Biochemist: Which surface does this nanobody cover on its target, the DUF3263 domain-containing protein from Rhodococcus?

Structural biologist: A loop carrying a histidine, a tryptophan and several glycines, together with one face of a nearby helix. All structures and effects here come from a prediction model, with no binding measurements behind them.

Biochemist: The target sequence is: MIDITTAIVHFAQKWRHWGGGSDADIFVEFGLTPVQYFRRLEQILVNKHCLHSLGITPTVSAQLQLICQARLACHSTENALAHDDTRLSTR

The starting nanobody, our first template, is: QVQLQESGGGLVQAGGSLRLSCTASGRIDNSYIIGWFRQAPGKDREFVAAITLLLGSTDNAGSVKGRFTISRDNAKNTVYLQMNSLKPEDTAVYYCAAVRMGGGLLIEDYGYWGQGTQVTVSS

Here is the predicted structure of the unmutated complex.
């Protein structure tokens, strides 16, 4: 059985050239909203021990981090007036 | 809220080349994918090529592989379709279209469309 961390990264690698996967596919695969999924992926990508154990190169990690930022900024733009204080949507 | 305008269409001899441009305006940013589609008379609109604005990743339909190249210039908000070795069967109206990353990759997922530009390849 593949653990959830490995599954999250494997899905992201599969779709990294096309925006990291559709909102629908993320829900079907993980039962997560896009915000939940990309925040988990972002936390995995800052953990060098996890990246090393999963064999993720610095180049792929950098690409995935850019995707996380772009996908999270999409949703932050819609919720800018709520309580999201990241301001990532204005890059 | 995204506006797209194609240019560069025209009449060209078989074996020739043509470069189409798609200029985007409005609320566009690097979270978008830009695609080229074409529709020949009496046929359904079909995928030609796509590029992501974030990473510049590309894909081409098998029928144009090796002949067409999609590229981008993010500073000009413009995507290009370089069409080489043109054949009469490439004759169609060419459309550019846009979809936000996460919204799906099929033709029905593209939410913004240009008016189209005619390409005619004579033998």
């Amino acid at each position: 059985m593949i653990d959830i961390t490995t599954a999250i990264v494997h899905f992201a690698q599969k779709w990294r050239h096309w925006g990291g996967g559709s909102d629908a596919d993320i829900f079907v695969e993980f039962g997560l909203t896009p915000v939940q999924y990309f925040r988990r992926l972002e936390q995995i990508l800052v953990n060098k021990h996890c990246l090393h154990s999963l064999g993720i190169t610095p180049t792929v990690s950098a690409q995935l981090q850019l995707i996380c930022q772009a996908r999270l900024a999409c949703h932050s733009t819609e919720n800018a007036l709520a309580h999201d204080d990241t301001r990532l949507s204005t890059r | 809220q995204v506006q797209l305008q194609e240019s560069g269409g025209g009449l060209v001899q078989a074996g020739g080349s043509l470069r189409l441009s798609c200029t985007a305006s409005g609320r566009i940013d690097n979270s978008y994918i830009i695609g080229w589609f074409r529709q020949a008379p009496g046929k359904d609109r079909e995928f030609v090529a796509a590029i992501t604005l974030l990473l510049g990743s590309t894909d081409n339909a098998g029928s144009v592989k090796g002949r067409f190249t999609i590229s981008r210039d993010n500073a000009k908000n413009t995507v290009y379709l370089q069409m080489n070795s043109l054949k009469p069967e490439d004759t169609a109206v060419y459309y550019c279209a846009a979809v936000r990353m996460g919204g799906g990759l099929l033709i029905e997922d593209y939410g913004y469309w240009g008016q189209g530009t005619q390409v005619t390849v004579s033998s």

Numbering each chain sequentially, with no antibody scheme, what touches what?

Structural biologist: Target W18 is surrounded by binder I33 from CDR1, A50, T52 and D59 from CDR2, and L105 from CDR3. Binder S57 hydrogen-bonds to target H17. On the target helix, binder L54 rests against L66 and I67, L55 against Q63 and I67, and R100 against C74. Binder M101 lies over target G19, and binder G102 makes a backbone-to-backbone hydrogen bond with target D23.

Biochemist: As a first step, does G to R at position 103, in CDR3, impair binding?

Structural biologist: No, it is predicted to improve binding. Neither residue holds a steady contact with the target, but the pose shifts and binder M101 now reaches target R71. The benefit may be indirect, since replacing a flexible glycine can restrict a loop's shape. This variant becomes the template.

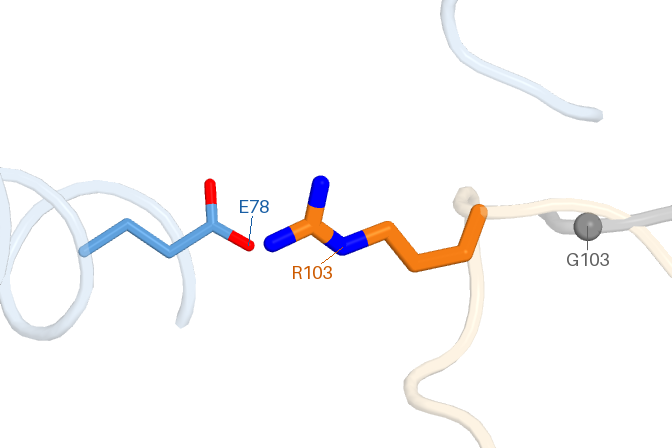
G to R at position 103 near target E78, with the old side chain in gray, the new one in orange and target residues in blue. Dashes in these pictures mark polar contacts in a single prediction; only those that persist from model to model count as bonds in the text.

Biochemist: How does L to P at position 54, in CDR2, change affinity?

Structural biologist: It probably lowers it sharply. The leucine lies against target L66 and I67, and with proline the model finds no convincing way to dock the binder. Proline shortens the hydrophobic reach and constrains the backbone, and either could be responsible. We keep L54.

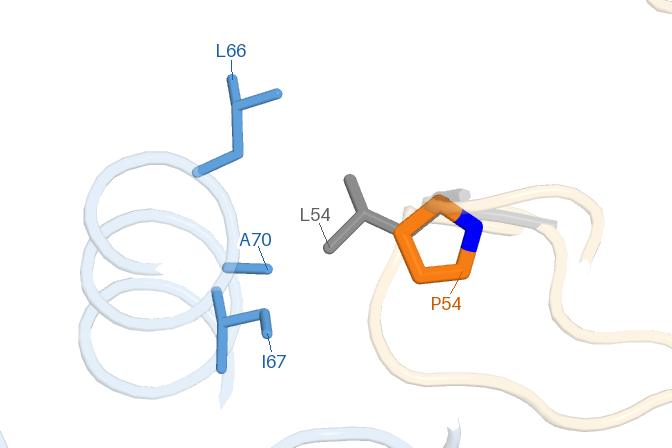
L to P at position 54, overlaid on the earlier pose, with target L66, I67 and A70.

Biochemist: With G to V at position 111, in CDR3, does the binder lose or gain affinity?

Structural biologist: Neither, by the prediction. Glycine and valine both lack a lasting contact with the target. The pose moves and binder R103 forms a salt bridge with target D23, but that brings no clear benefit, so the template stands.

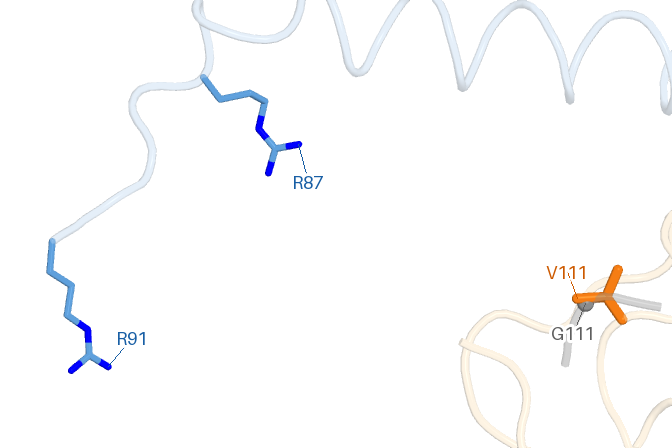
G to V at position 111, with target R87 and R91.

Biochemist: Would D to G at position 109, also in CDR3, make the binder better?

Structural biologist: Probably not; it looks much worse. Neither residue touches the target consistently, yet the binder shifts and its R100 loses target C74. Perhaps the aspartate supports the shape of CDR3 and glycine loosens it. D109 stays.

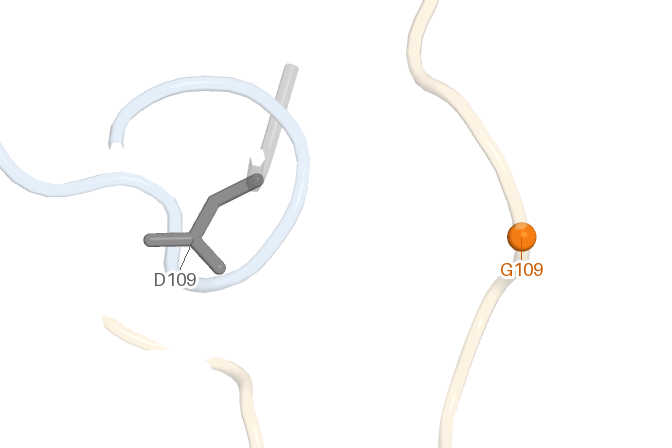
D to G at position 109, with the old binder overlaid on the new pose and no target residue close enough to draw.

Biochemist: Does L to T at position 55, in CDR2, impair binding?

Structural biologist: Yes, predicted binding is impaired. Threonine still meets target Q63, as leucine does, but the pose changes. Binder T52 loses its contact with target W18 and takes over from S57 in hydrogen-bonding to the H17 backbone, while binder L54 gains target A70. The smaller, more polar residue seems to seat CDR2 less well, so we keep leucine.

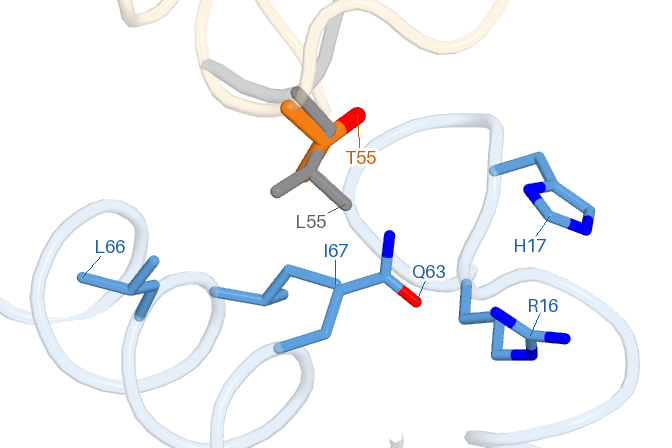
L to T at position 55, with target H17, Q63, L66 and I67.

Biochemist: How does T to S at position 52, in CDR2, change affinity?

Structural biologist: It probably raises it. Serine keeps threonine's contact with target W18 and adds a hydrogen bond to the H17 backbone, which binder S57 gives up. The pose shifts, bringing binder L54 against target A70. The previous step shows a similar rearrangement, but here position 52 stays on W18. The new bond does not persist in later models, so dropping a methyl group from a tight space may matter more. This is the new template.

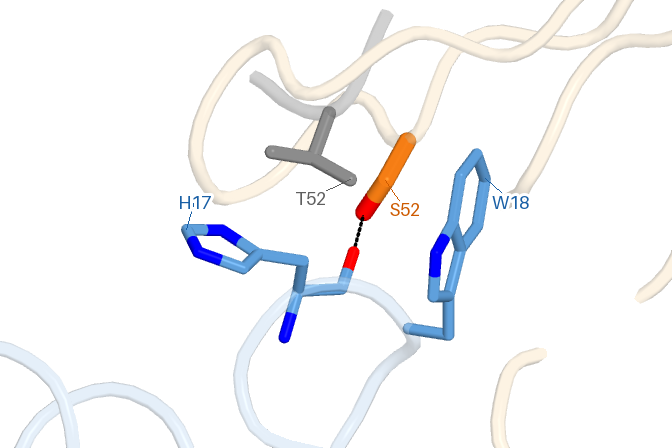
T to S at position 52, with target H17 and W18.

Biochemist: Does M to W at position 101, in CDR3, lose or gain affinity relative to that template?

Structural biologist: It loses a great deal in the prediction. Methionine touches target G19 and R71; tryptophan keeps those and adds W18, I67 and A70. Meanwhile, binder L54 loses I67 and A70. The large ring appears to crowd the leucine off the helix, so its extra contacts come at a neighbor's expense. We leave it out.

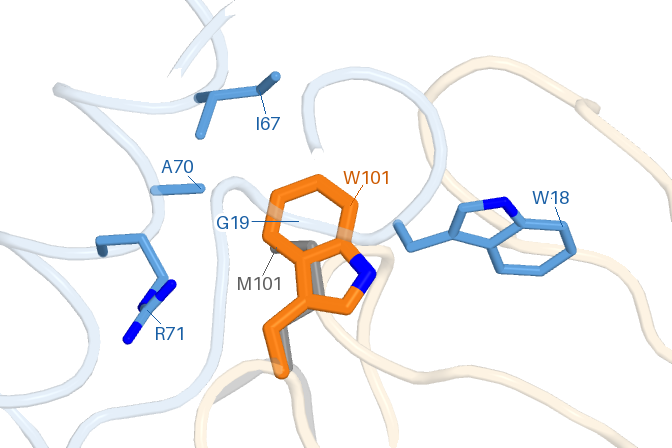
M to W at position 101, with target W18, G19, I67, A70 and R71.

Biochemist: Would I to V at position 28, in CDR1, make the binder better?

Structural biologist: Probably not; it looks unchanged. Neither side chain settles against the target, so removing one carbon has little to disturb. The template keeps isoleucine.

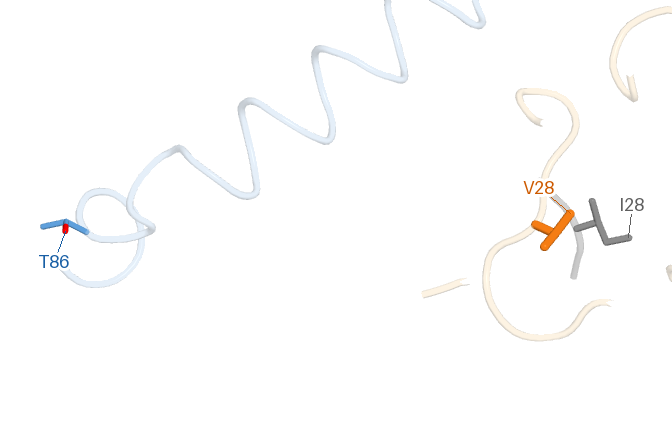
I to V at position 28, with target T86.

Biochemist: Does R to I at position 100, in CDR3, impair binding?

Structural biologist: No, predicted binding is left about intact. The pose adjusts, and isoleucine leans on target C74 just as arginine does. That suggests the contact needs only a stretch of hydrocarbon, with the charge contributing little. With no clear gain, R100 remains.

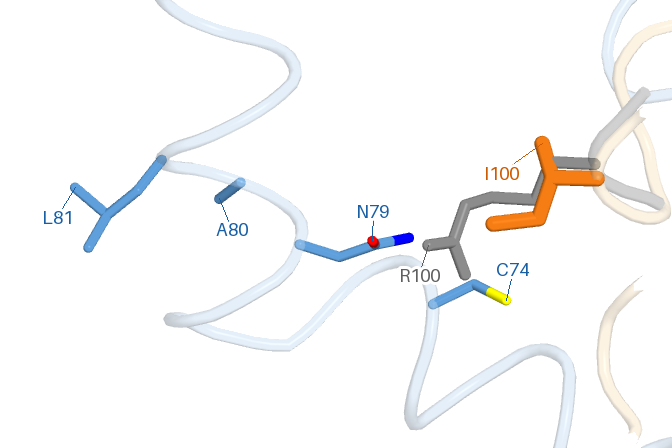
R to I at position 100, with target C74, N79, A80 and L81.

Biochemist: How does G to M at position 26, in CDR1, change affinity?

Structural biologist: It probably leaves it unchanged. Glycine has no stable partner on the target, and the long methionine finds none either. The mutation is not carried forward.

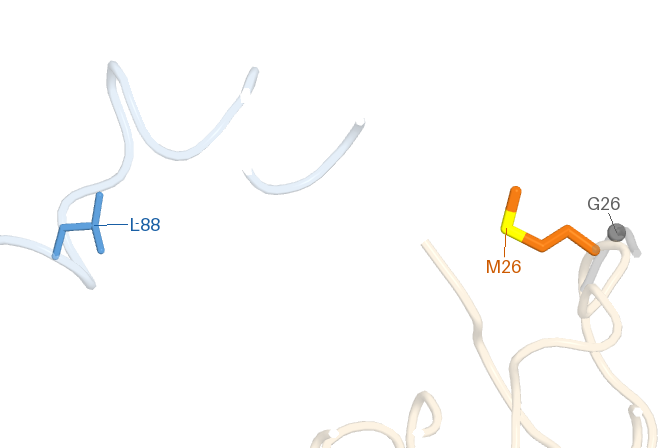
G to M at position 26, with target L88.

Biochemist: And L to R at position 55: a loss or a gain?

Structural biologist: A large predicted loss. Leucine sits against target Q63, whereas the arginine variant has no reliable docked position. With target L66 and I67 nearby, a long charged side chain may be hard to accommodate. Taken with threonine, this points to a preference for a hydrophobic residue, and L55 stays.

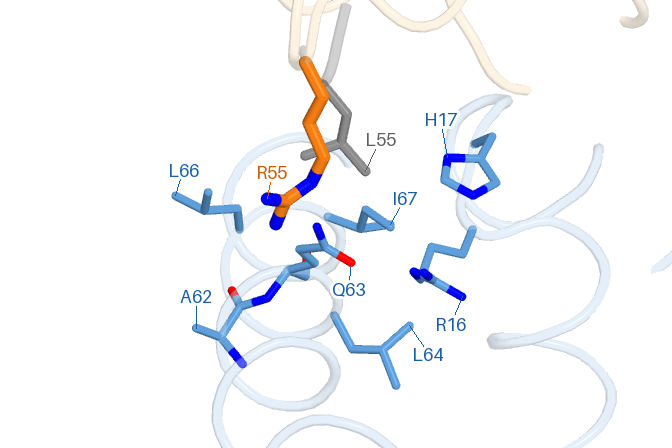
L to R at position 55, overlaid on the earlier pose, with target R16, H17, Q63, L66 and I67.

Biochemist: Would S to N at position 57, in CDR2, make the binder better?

Structural biologist: Probably not; it looks worse. Both residues lie against target H17 and hydrogen-bond to it, so the contacts do not explain the difference. The smaller hydroxyl may simply fit better than an amide. We retain serine.

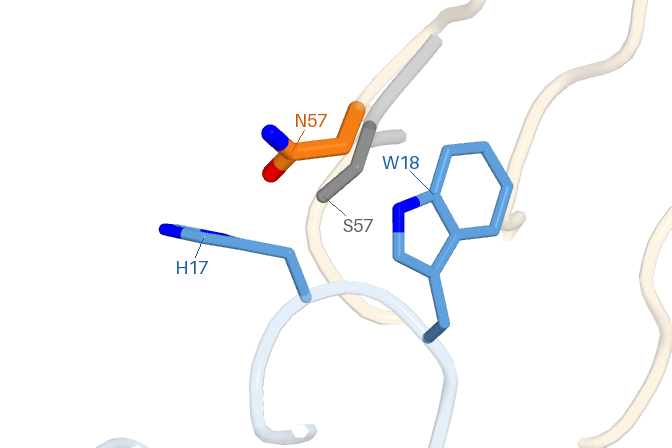
S to N at position 57, with target H17 and W18.

Biochemist: Does M to I at position 101 impair binding?

Structural biologist: No, the model expects it to improve binding. Isoleucine touches the same target residues as methionine, G19 and R71, so no new partner accounts for the gain. It is compact and less flexible, and may fill this spot more neatly without the crowding seen with tryptophan. It joins the template.

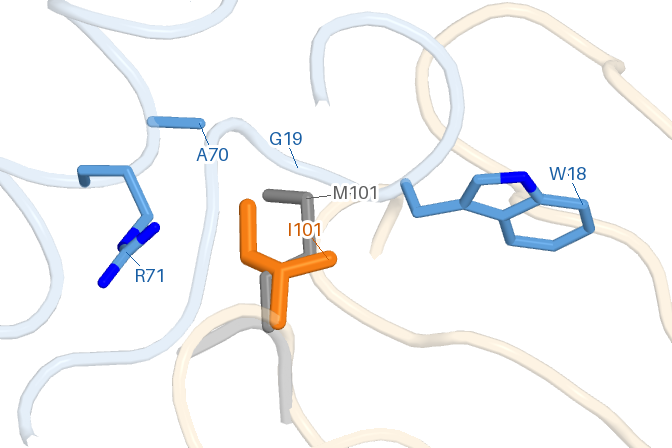
M to I at position 101, with target W18, G19, A70 and R71.

Biochemist: How does D to L at position 59, in CDR2, change affinity?

Structural biologist: It probably lowers it greatly. The aspartate borders target W18, and with leucine the model cannot place the binder with confidence. Leucine might seem a natural partner for tryptophan, but this edge of the pocket apparently needs aspartate's polarity or smaller size. D59 is kept.

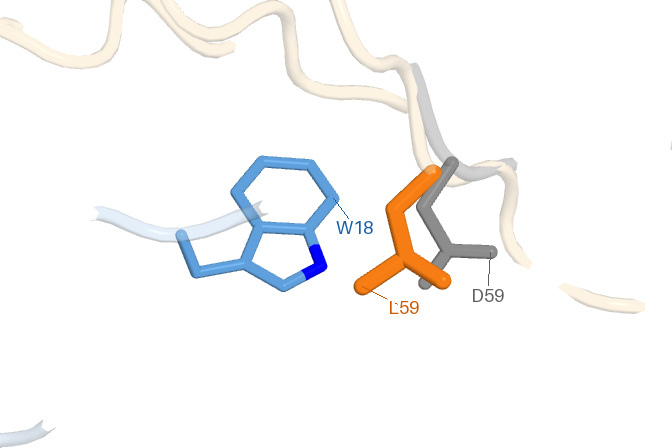
D to L at position 59, overlaid on the earlier pose, with target W18.

Biochemist: Does the variant with I to T at position 33, in CDR1, lose or gain affinity?

Structural biologist: It is predicted to lose heavily. Threonine still touches target W18, but it presumably offers the ring less hydrophobic surface than isoleucine and puts a hydroxyl beside it. The template is unchanged.

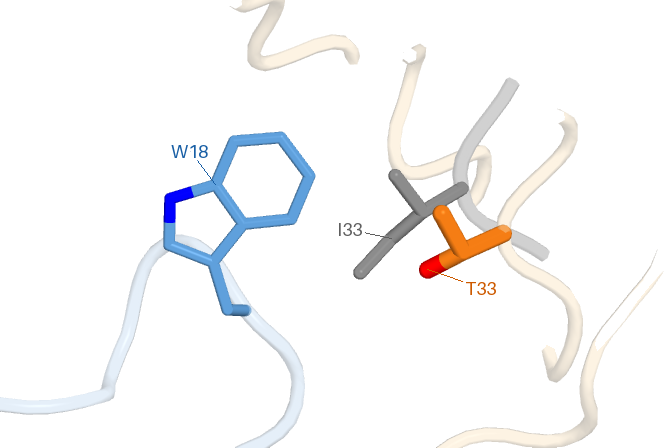
I to T at position 33, with target W18.

Biochemist: Would S to D at position 52 make the binder better?

Structural biologist: Probably not; it looks far worse. Serine contacts target W18 in the current template, and aspartate contacts both H17 and W18. Pressing a larger, charged group against this loop is likely costly. We stay with serine.

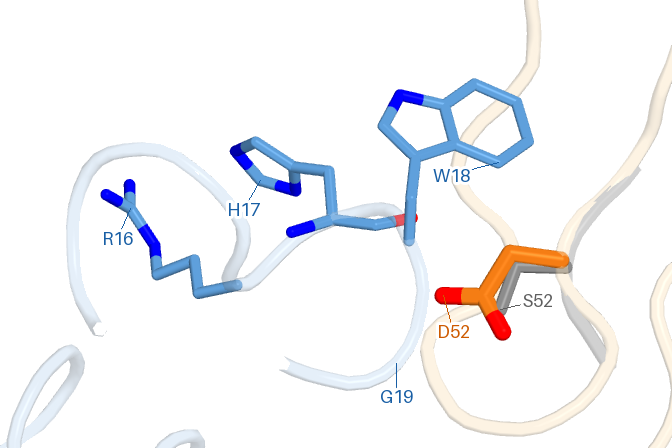
S to D at position 52, with target R16, H17, W18 and G19.

Biochemist: Does S to N at position 52 impair binding?

Structural biologist: Yes, severely, according to the model. Asparagine keeps the contact with target W18, adds H17 and hydrogen-bonds to its backbone. Since it is neutral, charge alone is unlikely to explain the aspartate result. Serine outperforms threonine, aspartate and asparagine, which suggests that space is limiting, and it remains in place.

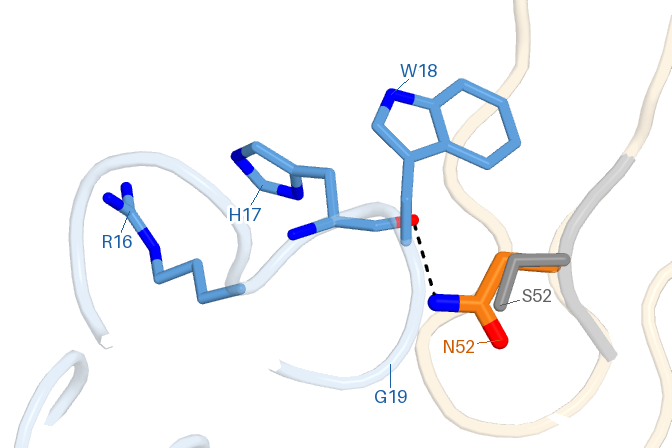
S to N at position 52, with target R16, H17, W18 and G19.

Biochemist: How does I to Y at position 33 change affinity?

Structural biologist: It probably lowers it a lot. Tyrosine touches target W18, as isoleucine does, and adds hydrogen bonds to the backbone of W18 and G19. However, binder S52 loses its contact with W18. The ring seems too bulky for the pocket, where threonine seems too small or polar. We keep I33.

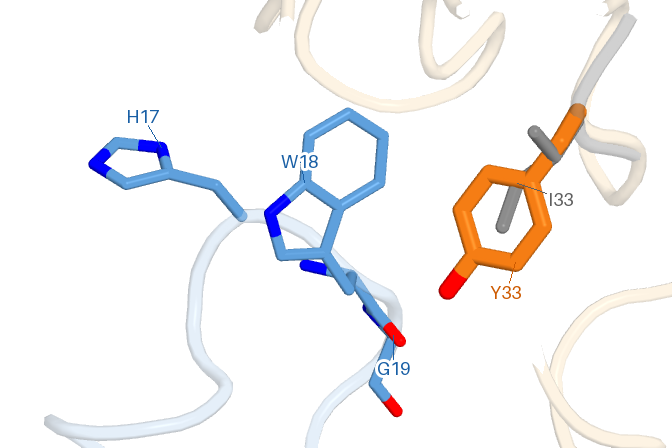
I to Y at position 33, with target H17, W18 and G19.

Biochemist: With L to H at position 105, in CDR3, is affinity lost or gained?

Structural biologist: Lost, in the prediction. Leucine spans target W15 and W18 in this template, while histidine holds only W15. Binder R103 gains a salt bridge with target E78, which apparently cannot make up for uncovering W18. L105 stays.

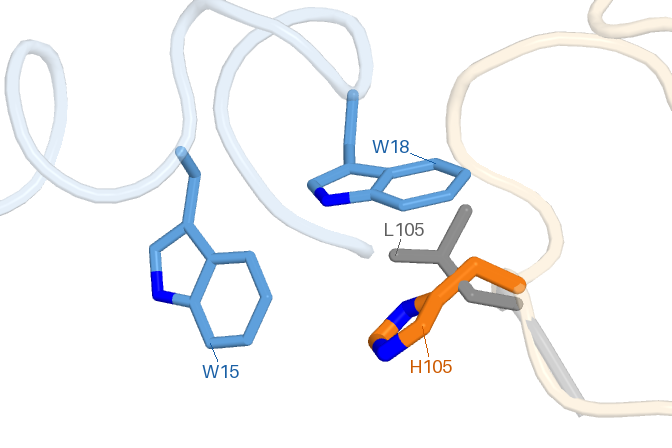
L to H at position 105, with target W15 and W18.

Biochemist: Which design comes out best overall?

Structural biologist: The one combining G to R at position 103, T to S at position 52 and M to I at position 101. Its interface is modelled with confidence, and it is predicted to bind far better than the starting nanobody.

Its sequence is: QVQLQESGGGLVQAGGSLRLSCTASGRIDNSYIIGWFRQAPGKDREFVAAISLLLGSTDNAGSVKGRFTISRDNAKNTVYLQMNSLKPEDTAVYYCAAVRIGRGLLIEDYGYWGQGTQVTVSS

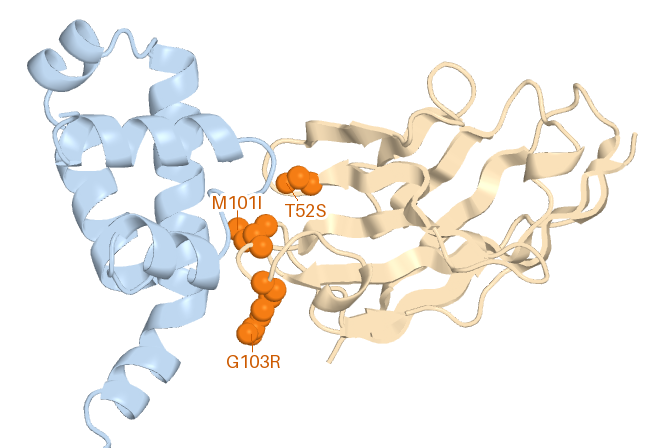
The whole final complex, with the target in pale blue, the binder in pale orange and the side chains that differ from the start as orange spheres.

Biochemist: So what does this target want from a binder?

Structural biologist: The predictions favor, above all, a snug pocket for target W18: medium-sized aliphatic side chains at binder positions 33 and 105, a small serine at 52 and aspartate at 59, with A50 also lining it. Beside the pocket, they favor serine at 57 for hydrogen-bonding to target H17.

Along the helix, they favor leucines at binder positions 54 and 55, covering target I67, A70 and Q63, and a compact isoleucine at 101 against G19 and R71. Arginine and isoleucine serve about equally at 100, against C74. The backbone bond between binder G102 and target D23 is retained, though no mutation tests it. Binder R103 and D109 are favored despite lacking steady contacts, perhaps for shaping CDR3, while the changes at 26, 28 and 111 matter little.

They argue against bulky aromatics at 33 or 101, anything larger than serine at 52, proline at 54, leucine at 59, and polar replacements at 33, 55 or 105. An added hydrogen bond or salt bridge is not expected to pay if it comes with a poorer fit around target W18.